# Shaping a minibinder for a HIT domain protein

The target is a HIT domain-containing protein from Alteromonadaceae, possibly a single domain of it.

Target sequence: MSSPDHGFVLHPCLEADSVFVCRLALCQVRLSLDANYPWLLLIPELSNLKELHHMSHKQQQLLTKESQILATAIENCFEPDKLNIASLGNVVPQLHVHHIARYTSDLAWPAPVWGHSPAGVYNEEVLEKRIEHINQHILETRKGL

Starting binder, 86 residues: NKELKRGERVFRFIIRRVLRAVKSKKYNADEKLFVIELAKRYLKRDFRYYERRIKDKEARKKAKRAYKAFLKFLKKLERKIKKKMR

Predicted starting complex, target first:
Amino acid sequence: MSSPDHGFVLHPCLEADSVFVCRLALCQVRLSLDANYPWLLLIPELSNLKELHHMSHKQQQLLTKESQILATAIENCFEPDKLNIASLGNVVPQLHVHHIARYTSDLAWPAPVWGHSPAGVYNEEVLEKRIEHINQHILETRKGL
Amino acid sequence: NKELKRGERVFRFIIRRVLRAVKSKKYNADEKLFVIELAKRYLKRDFRYYERRIKDKEARKKAKRAYKAFLKFLKKLERKIKKKMR
């Protein structure tokens, strides 16, 4: 019930627009390919899931715990001025929870990142290092919680 | 031209990401067509963004040619997928 199910398939747009970071008990974590922001996605691996309130109470509790782990890891890894956490998803209805490190100096500040400007493009080496870096912080946060 | 280079990098990135999804065995034709349709929308939006920021007339023409070429590629890919649905 609180674990990923066998029939889960990541939405093709999420596959296209992000890269895998790690898997937690319920969710996979992915890094958005928009290089303008440290932008992580938390995605419960449950089939046909569109809305948070369609999850059981126990599943919602596990999602919240994993969001806490991810948010804490982002805070320690990127030292943002603020986190933006949101489940916006009209075009991609599969539930995915954005966790975005925001800086007062970032491109969109103080506006939401959606619709502001074209995505930044990662250099491959920078992308790989960012994935490794956030993964290490997620591991550390899991141990300390 | 700095803005032209940024725009061309973004266009290439959109195509690469589309191909990753379209070539995957995880997705059916309708799902792949959805990815392509979204990509066409983003390509147009991003082209408009860069076109307005490119001041040099020749660079602007080059950006428009690049946009049209990438759009043509997406449309060809779309037609290939629709043909296989039959």

The site includes a short target helix bearing P12, C13, E15 and A16, nearby L33 and V91, and a loop from H116 to V121. The binder meets it with two helices and their connecting loop. Every structure and binding effect here is computed, not measured. Each variant is built on and compared with the current lead, the best design so far.

## The binder's loop and flanking helices

Binder Y27, in the loop, hydrogen-bonds to the backbone of target L10 and rests against H11, P12 and E15. What does Y27->F do?

Prediction: The variant is predicted to bind worse, with no reliable placement on the target. Phenylalanine lacks only the hydroxyl, so that hydrogen bond probably matters.

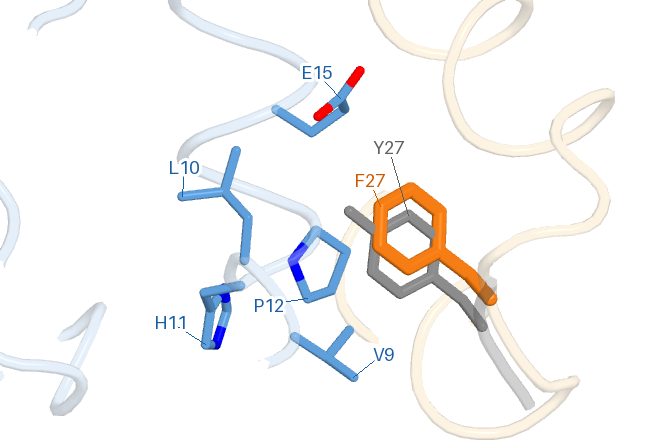
Y27->F near target L10, H11, P12 and E15, with the old side chain gray, the new one orange and target residues blue. Dashes in these pictures mark polar contacts in a single prediction; the description keeps to bonds found in a majority of the models.

Binder F13 touches target L33 and V121, while binder Y49 touches target S117 and P118. What if F13->D and Y49->H accompany Y27->L in the loop?

Prediction: Predicted binding is greatly reduced, and the pose is uncertain. Three aromatic contacts change together, so none can be singled out.

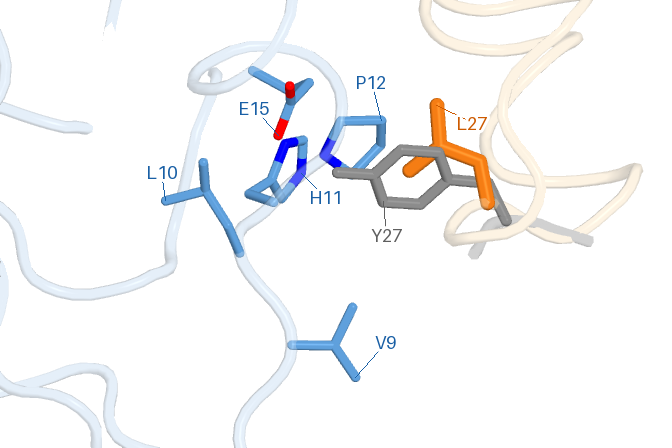
Y27->L, overlaid on the earlier pose, near target L10, H11 and P12.

Binder R20, on helix 1, sits near another positive charge, target R30. How does the neutral replacement R20->M fare?

Prediction: It is expected to be a much weaker binder, and it finds no dependable position. Removing repulsion should help, so the starting contacts do not explain this.

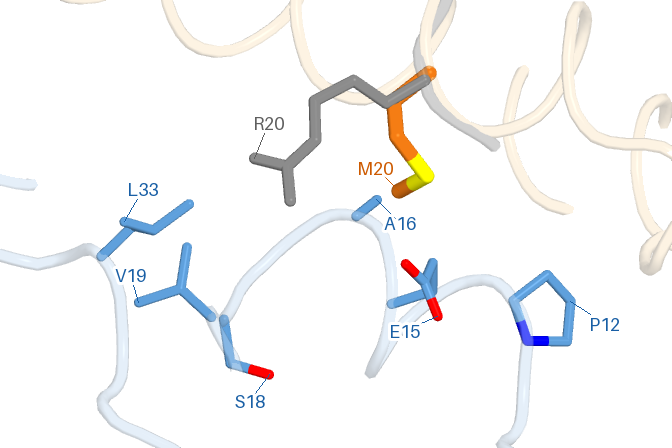
R20->M, overlaid on the earlier pose, near target E15, A16 and S18.

On helix 2, binder E31 touches target P12 and binder D46 touches target P118. What comes of E31->N and D46->E, together with R20->V near target R30?

Prediction: This is a far poorer predicted binder, without a trustworthy pose. Losing arginine may be enough, though the other mutations could contribute.

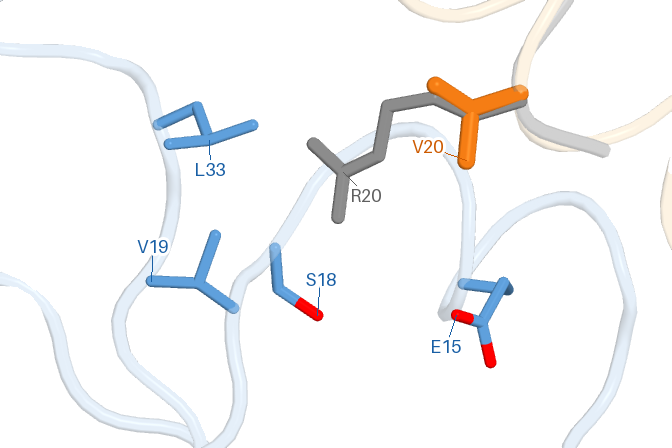
R20->V, overlaid on the earlier pose, near target E15, S18 and V19.

## The aromatic contacts

Binder Y49, on helix 2, lies against target S117 and P118. What happens with Y49->W?

Prediction: Predicted binding is greatly improved, and this becomes the current lead. W49 keeps both partners, and its broader ring probably covers the proline better. Elsewhere, binder R9 now reaches target V121, and binder R20 reaches target A16.

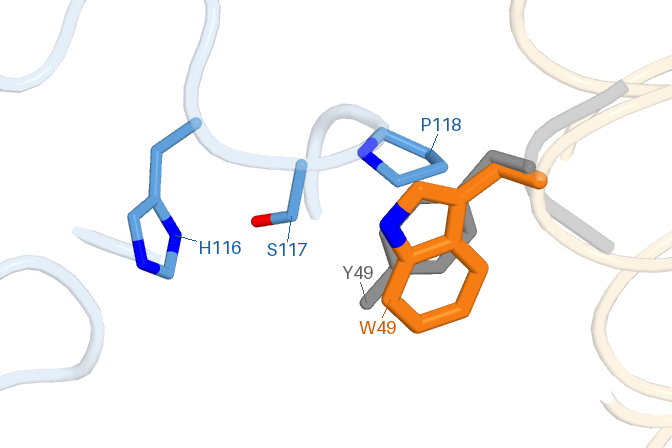
Y49->W beside target H116, S117 and P118.

Binder Y27 still bonds to the target L10 backbone and touches L10, H11, P12 and E15. How does Y27->L do alone?

Prediction: The variant is predicted to bind much worse and cannot be placed reliably. Leucine offers neither ring nor hydroxyl, and the site seems to want both.

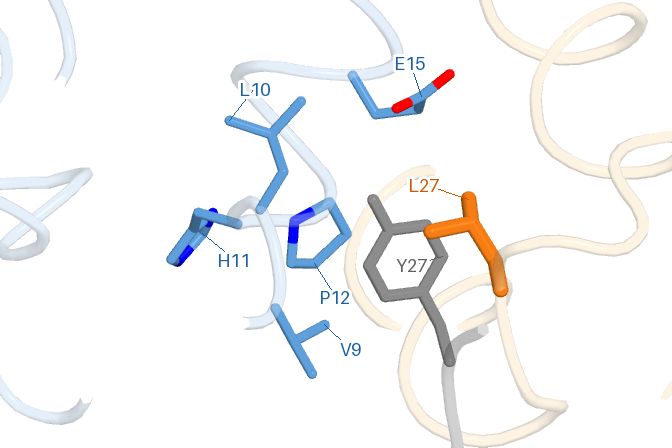
Y27->L near target L10, H11, P12 and E15.

## Across both contact helices

In the current lead, binder V10 touches target P118. Binder R17 touches target A16 and L33 and forms a salt bridge with D17, while binder R20 hydrogen-bonds to the backbone of target E15 and S18. What about V10->I, R17->L and R20->I?

Prediction: A much weaker binder is expected, with no settled pose. Hydrocarbon side chains cannot make the arginines' polar bonds, and those of R20 may explain why that position resists change.

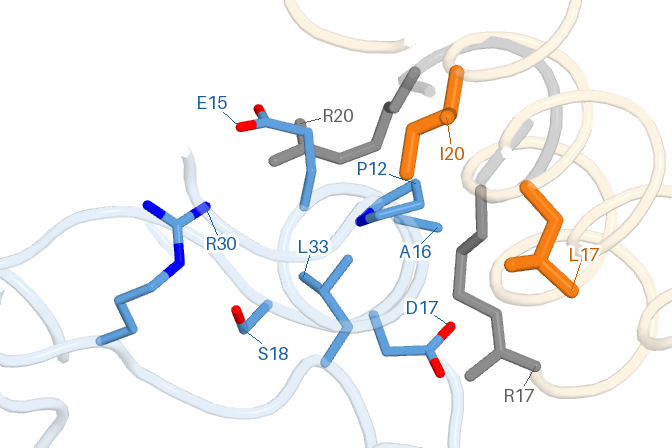
R20->I and R17->L, overlaid on the earlier pose, near target E15, A16, D17 and R30.

Binder R17 pairs with target D17, binder Y27 bonds to target L10, and binder D46 touches target P118. What follows from R17->I, Y27->M and D46->M?

Prediction: Predicted binding is sharply reduced, and the placement is doubtful. Losing Y27 could suffice, so we learn little about the other positions.

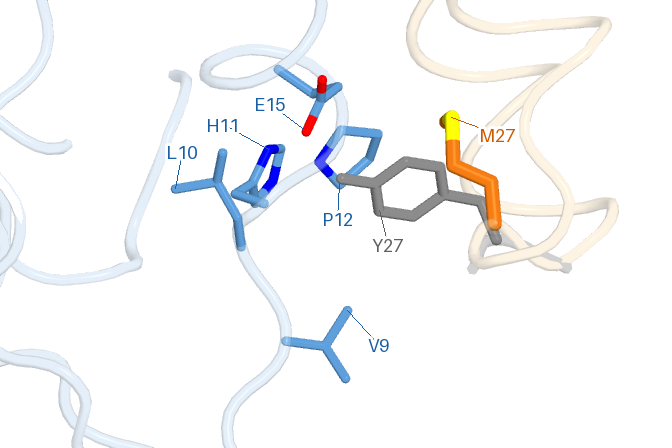
Y27->M, overlaid on the earlier pose, near target L10, H11 and P12.

Binder V10, A21 and L38 touch target P118, P12 and V91, respectively. How do V10->I, A21->S and L38->P fare?

Prediction: The variant is far inferior by the score and lacks a credible pose. Proline may disrupt helix 2, although no mutation is tested alone.

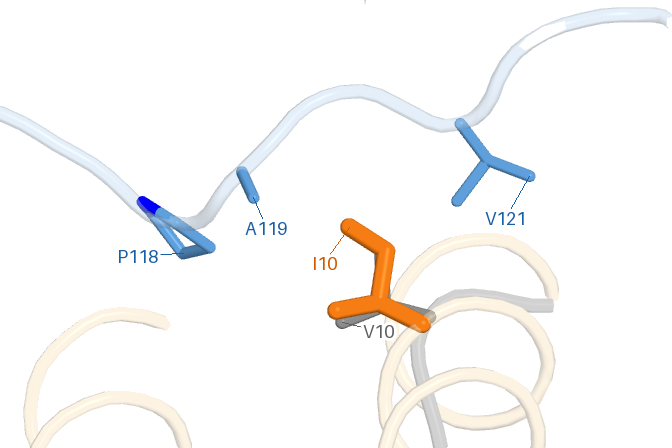
V10->I near target P118, A119 and V121.

Binder R20 bonds to the target backbone, binder K26 forms a salt bridge with target E15, and binder L38 touches target V91. What do R20->Y, K26->R and L38->I bring?

Prediction: This variant is predicted to bind far worse. R26 keeps the salt bridge, and I38 touches target C13 and V91. Y20 merely leans on target E15, and binder A21 loses target P12. The missing backbone bonds are the likeliest cause.

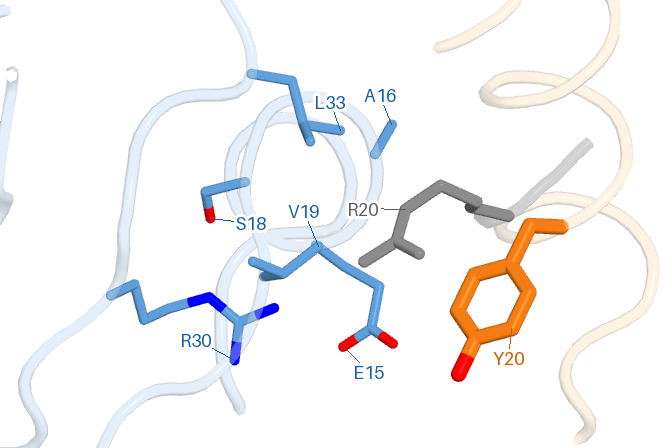
R20->Y near target E15, A16, S18 and R30.

## Helix 1 and positions outside the interface

Binder R9 touches target V121 and bonds to its backbone, while binder R6 and S24 have no steady target partners. What is the effect of R6->E, R9->V and S24->N?

Prediction: Predicted binding is improved, and all three mutations carry forward. Binder V9 keeps the V121 contact without the bond, N24 grazes target E15, and E6 stays clear. Binder L38 also picks up target C13. Valine against valine is a plausible fit, but the credit cannot be divided.

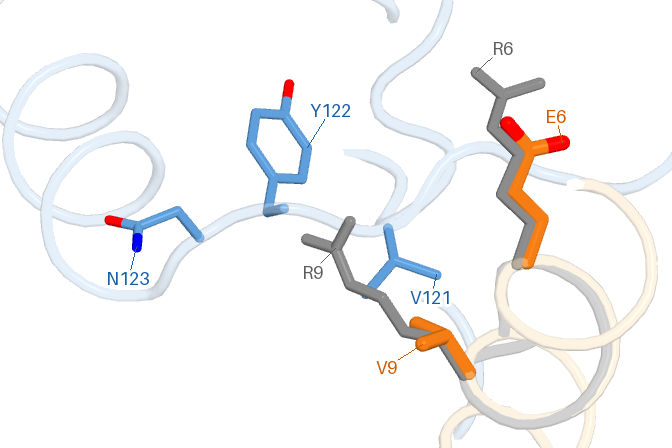
R9->V and R6->E near target V121, Y122 and N123.

Binder A21 touches target P12, while binder E58 and K75, on helix 3, make no lasting target contact. What about A21->I, E58->D and K75->R?

Prediction: Predicted binding is essentially unchanged, so the current lead stays. I21 adds target E15 and A16, but binder R20, Y27 and V35 stop resting against target A16, L10 and C13, respectively. Gains and losses may cancel.

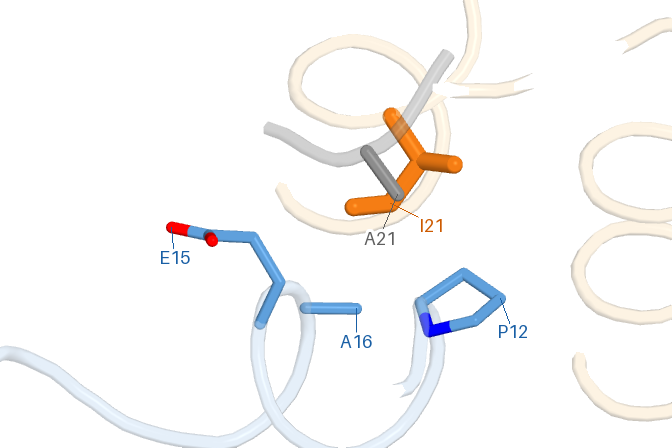
A21->I beside target P12, E15 and A16.

Binder F13 lies against target L33 and V121. What does F13->R do there?

Prediction: It is a much poorer predicted binder. R13 keeps only V121. Binder R20 loses target A16 and its bond to the E15 backbone, and binder A21 loses target P12. A long, charged side chain on this nonpolar patch may unsettle helix 1.

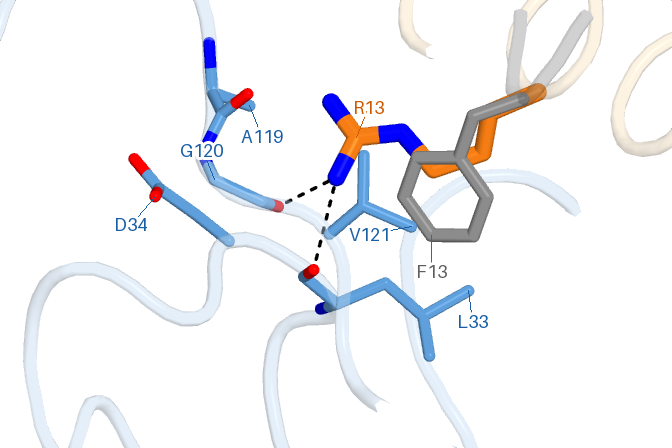
F13->R near target L33, G120 and V121.

Consider that same F13, with binder F47 and A63, which have no steady target contact. How do F13->A, F47->Y and A63->L fare?

Prediction: The variant is expected to be a stronger binder and becomes the current lead. A13 touches only target V121, while Y47 and L63 stay off the interface. The L33 contact thus looks dispensable, suggesting that arginine's trouble is its charge or length. The contacts do not explain the gain, which could come from any of the three mutations.

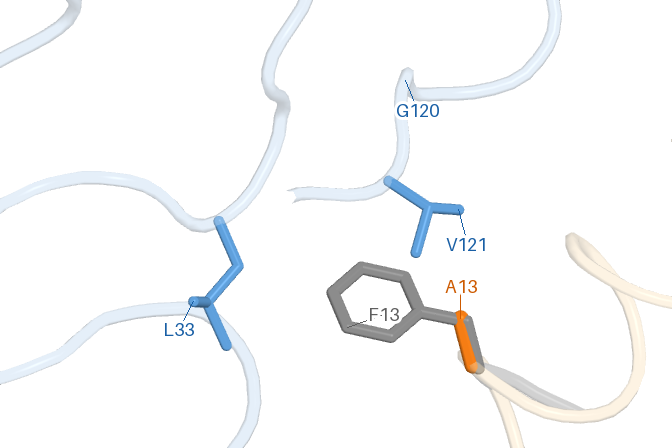
F13->A near target L33, G120 and V121.

## Facing the target's helix and loop

Binder V35 touches target P12 and C13, binder D46 touches target P118, and binder W49 covers target S117 and P118. What happens with V35->W, D46->F and W49->I?

Prediction: Predicted binding is heavily reduced, with no convincing pose. Crowding at position 35 or 46 and loss of the ring at 49 are all possible causes.

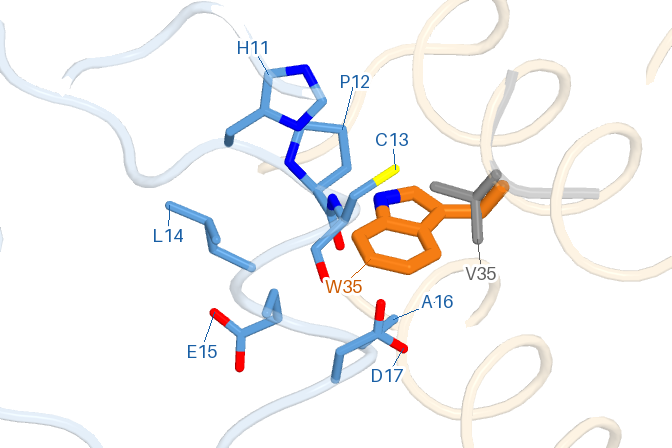
V35->W, overlaid on the earlier pose, near target H11, P12 and C13.

Binder R17 touches target A16 and L33 and now bonds to the G120 backbone. What does R17->Q change?

Prediction: Predicted binding is about the same, and the current lead stands. Q17 keeps A16 and L33 and hydrogen-bonds to target D17 instead, so positive charge seems optional here.

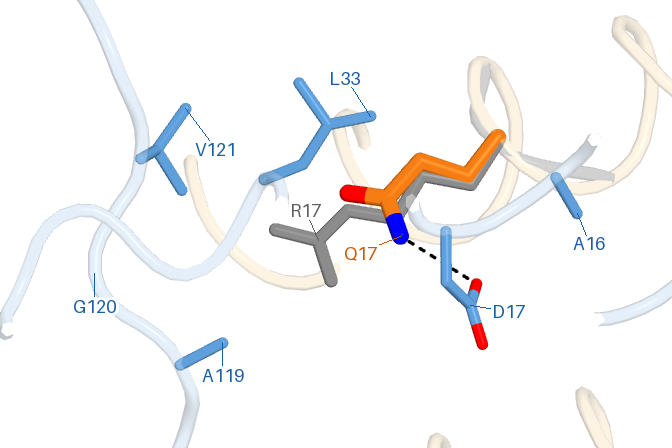
R17->Q near target A16, D17, L33 and G120.

## What the target wants

The best design carries R6->E, R9->V, F13->A, S24->N, F47->Y, Y49->W and A63->L. It is predicted to bind far better than the start, with a confidently modelled interface.

Final sequence: NKELKEGEVVFRAIIRRVLRAVKNKKYNADEKLFVIELAKRYLKRDYRWYERRIKDKEARKKLKRAYKAFLKFLKKLERKIKKKMR

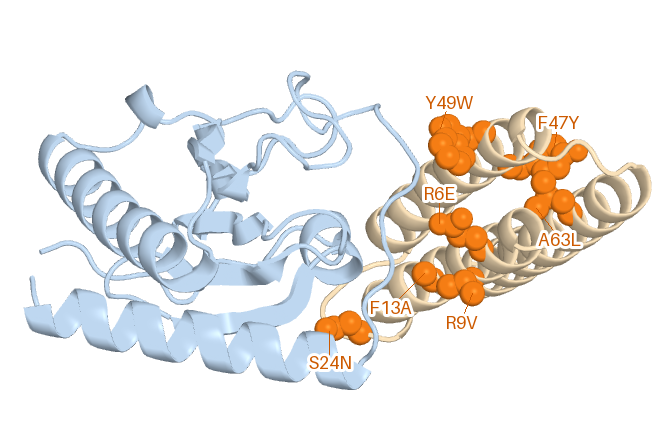
The final complex, target pale blue and binder pale orange, with side chains that differ from the start as orange spheres.

The predictions favor tyrosine at binder position 27, bonding to the target L10 backbone, and arginine at 20, bonding to the backbone of target E15 and S18 despite nearby R30. They also favor tryptophan at 49, against target S117 and P118.

Small nonpolar residues at binder positions 9 and 13 appear to suit target V121, though both arrive alongside other mutations. Position 17 accepts arginine or glutamine. Binder F34, V35 and L38 supply nonpolar contacts around target C13 and V91, and binder K26 pairs with target E15, but none is tested alone.

The predictions argue against replacing binder Y27 or R20, placing a charge at position 13, or putting proline within helix 2.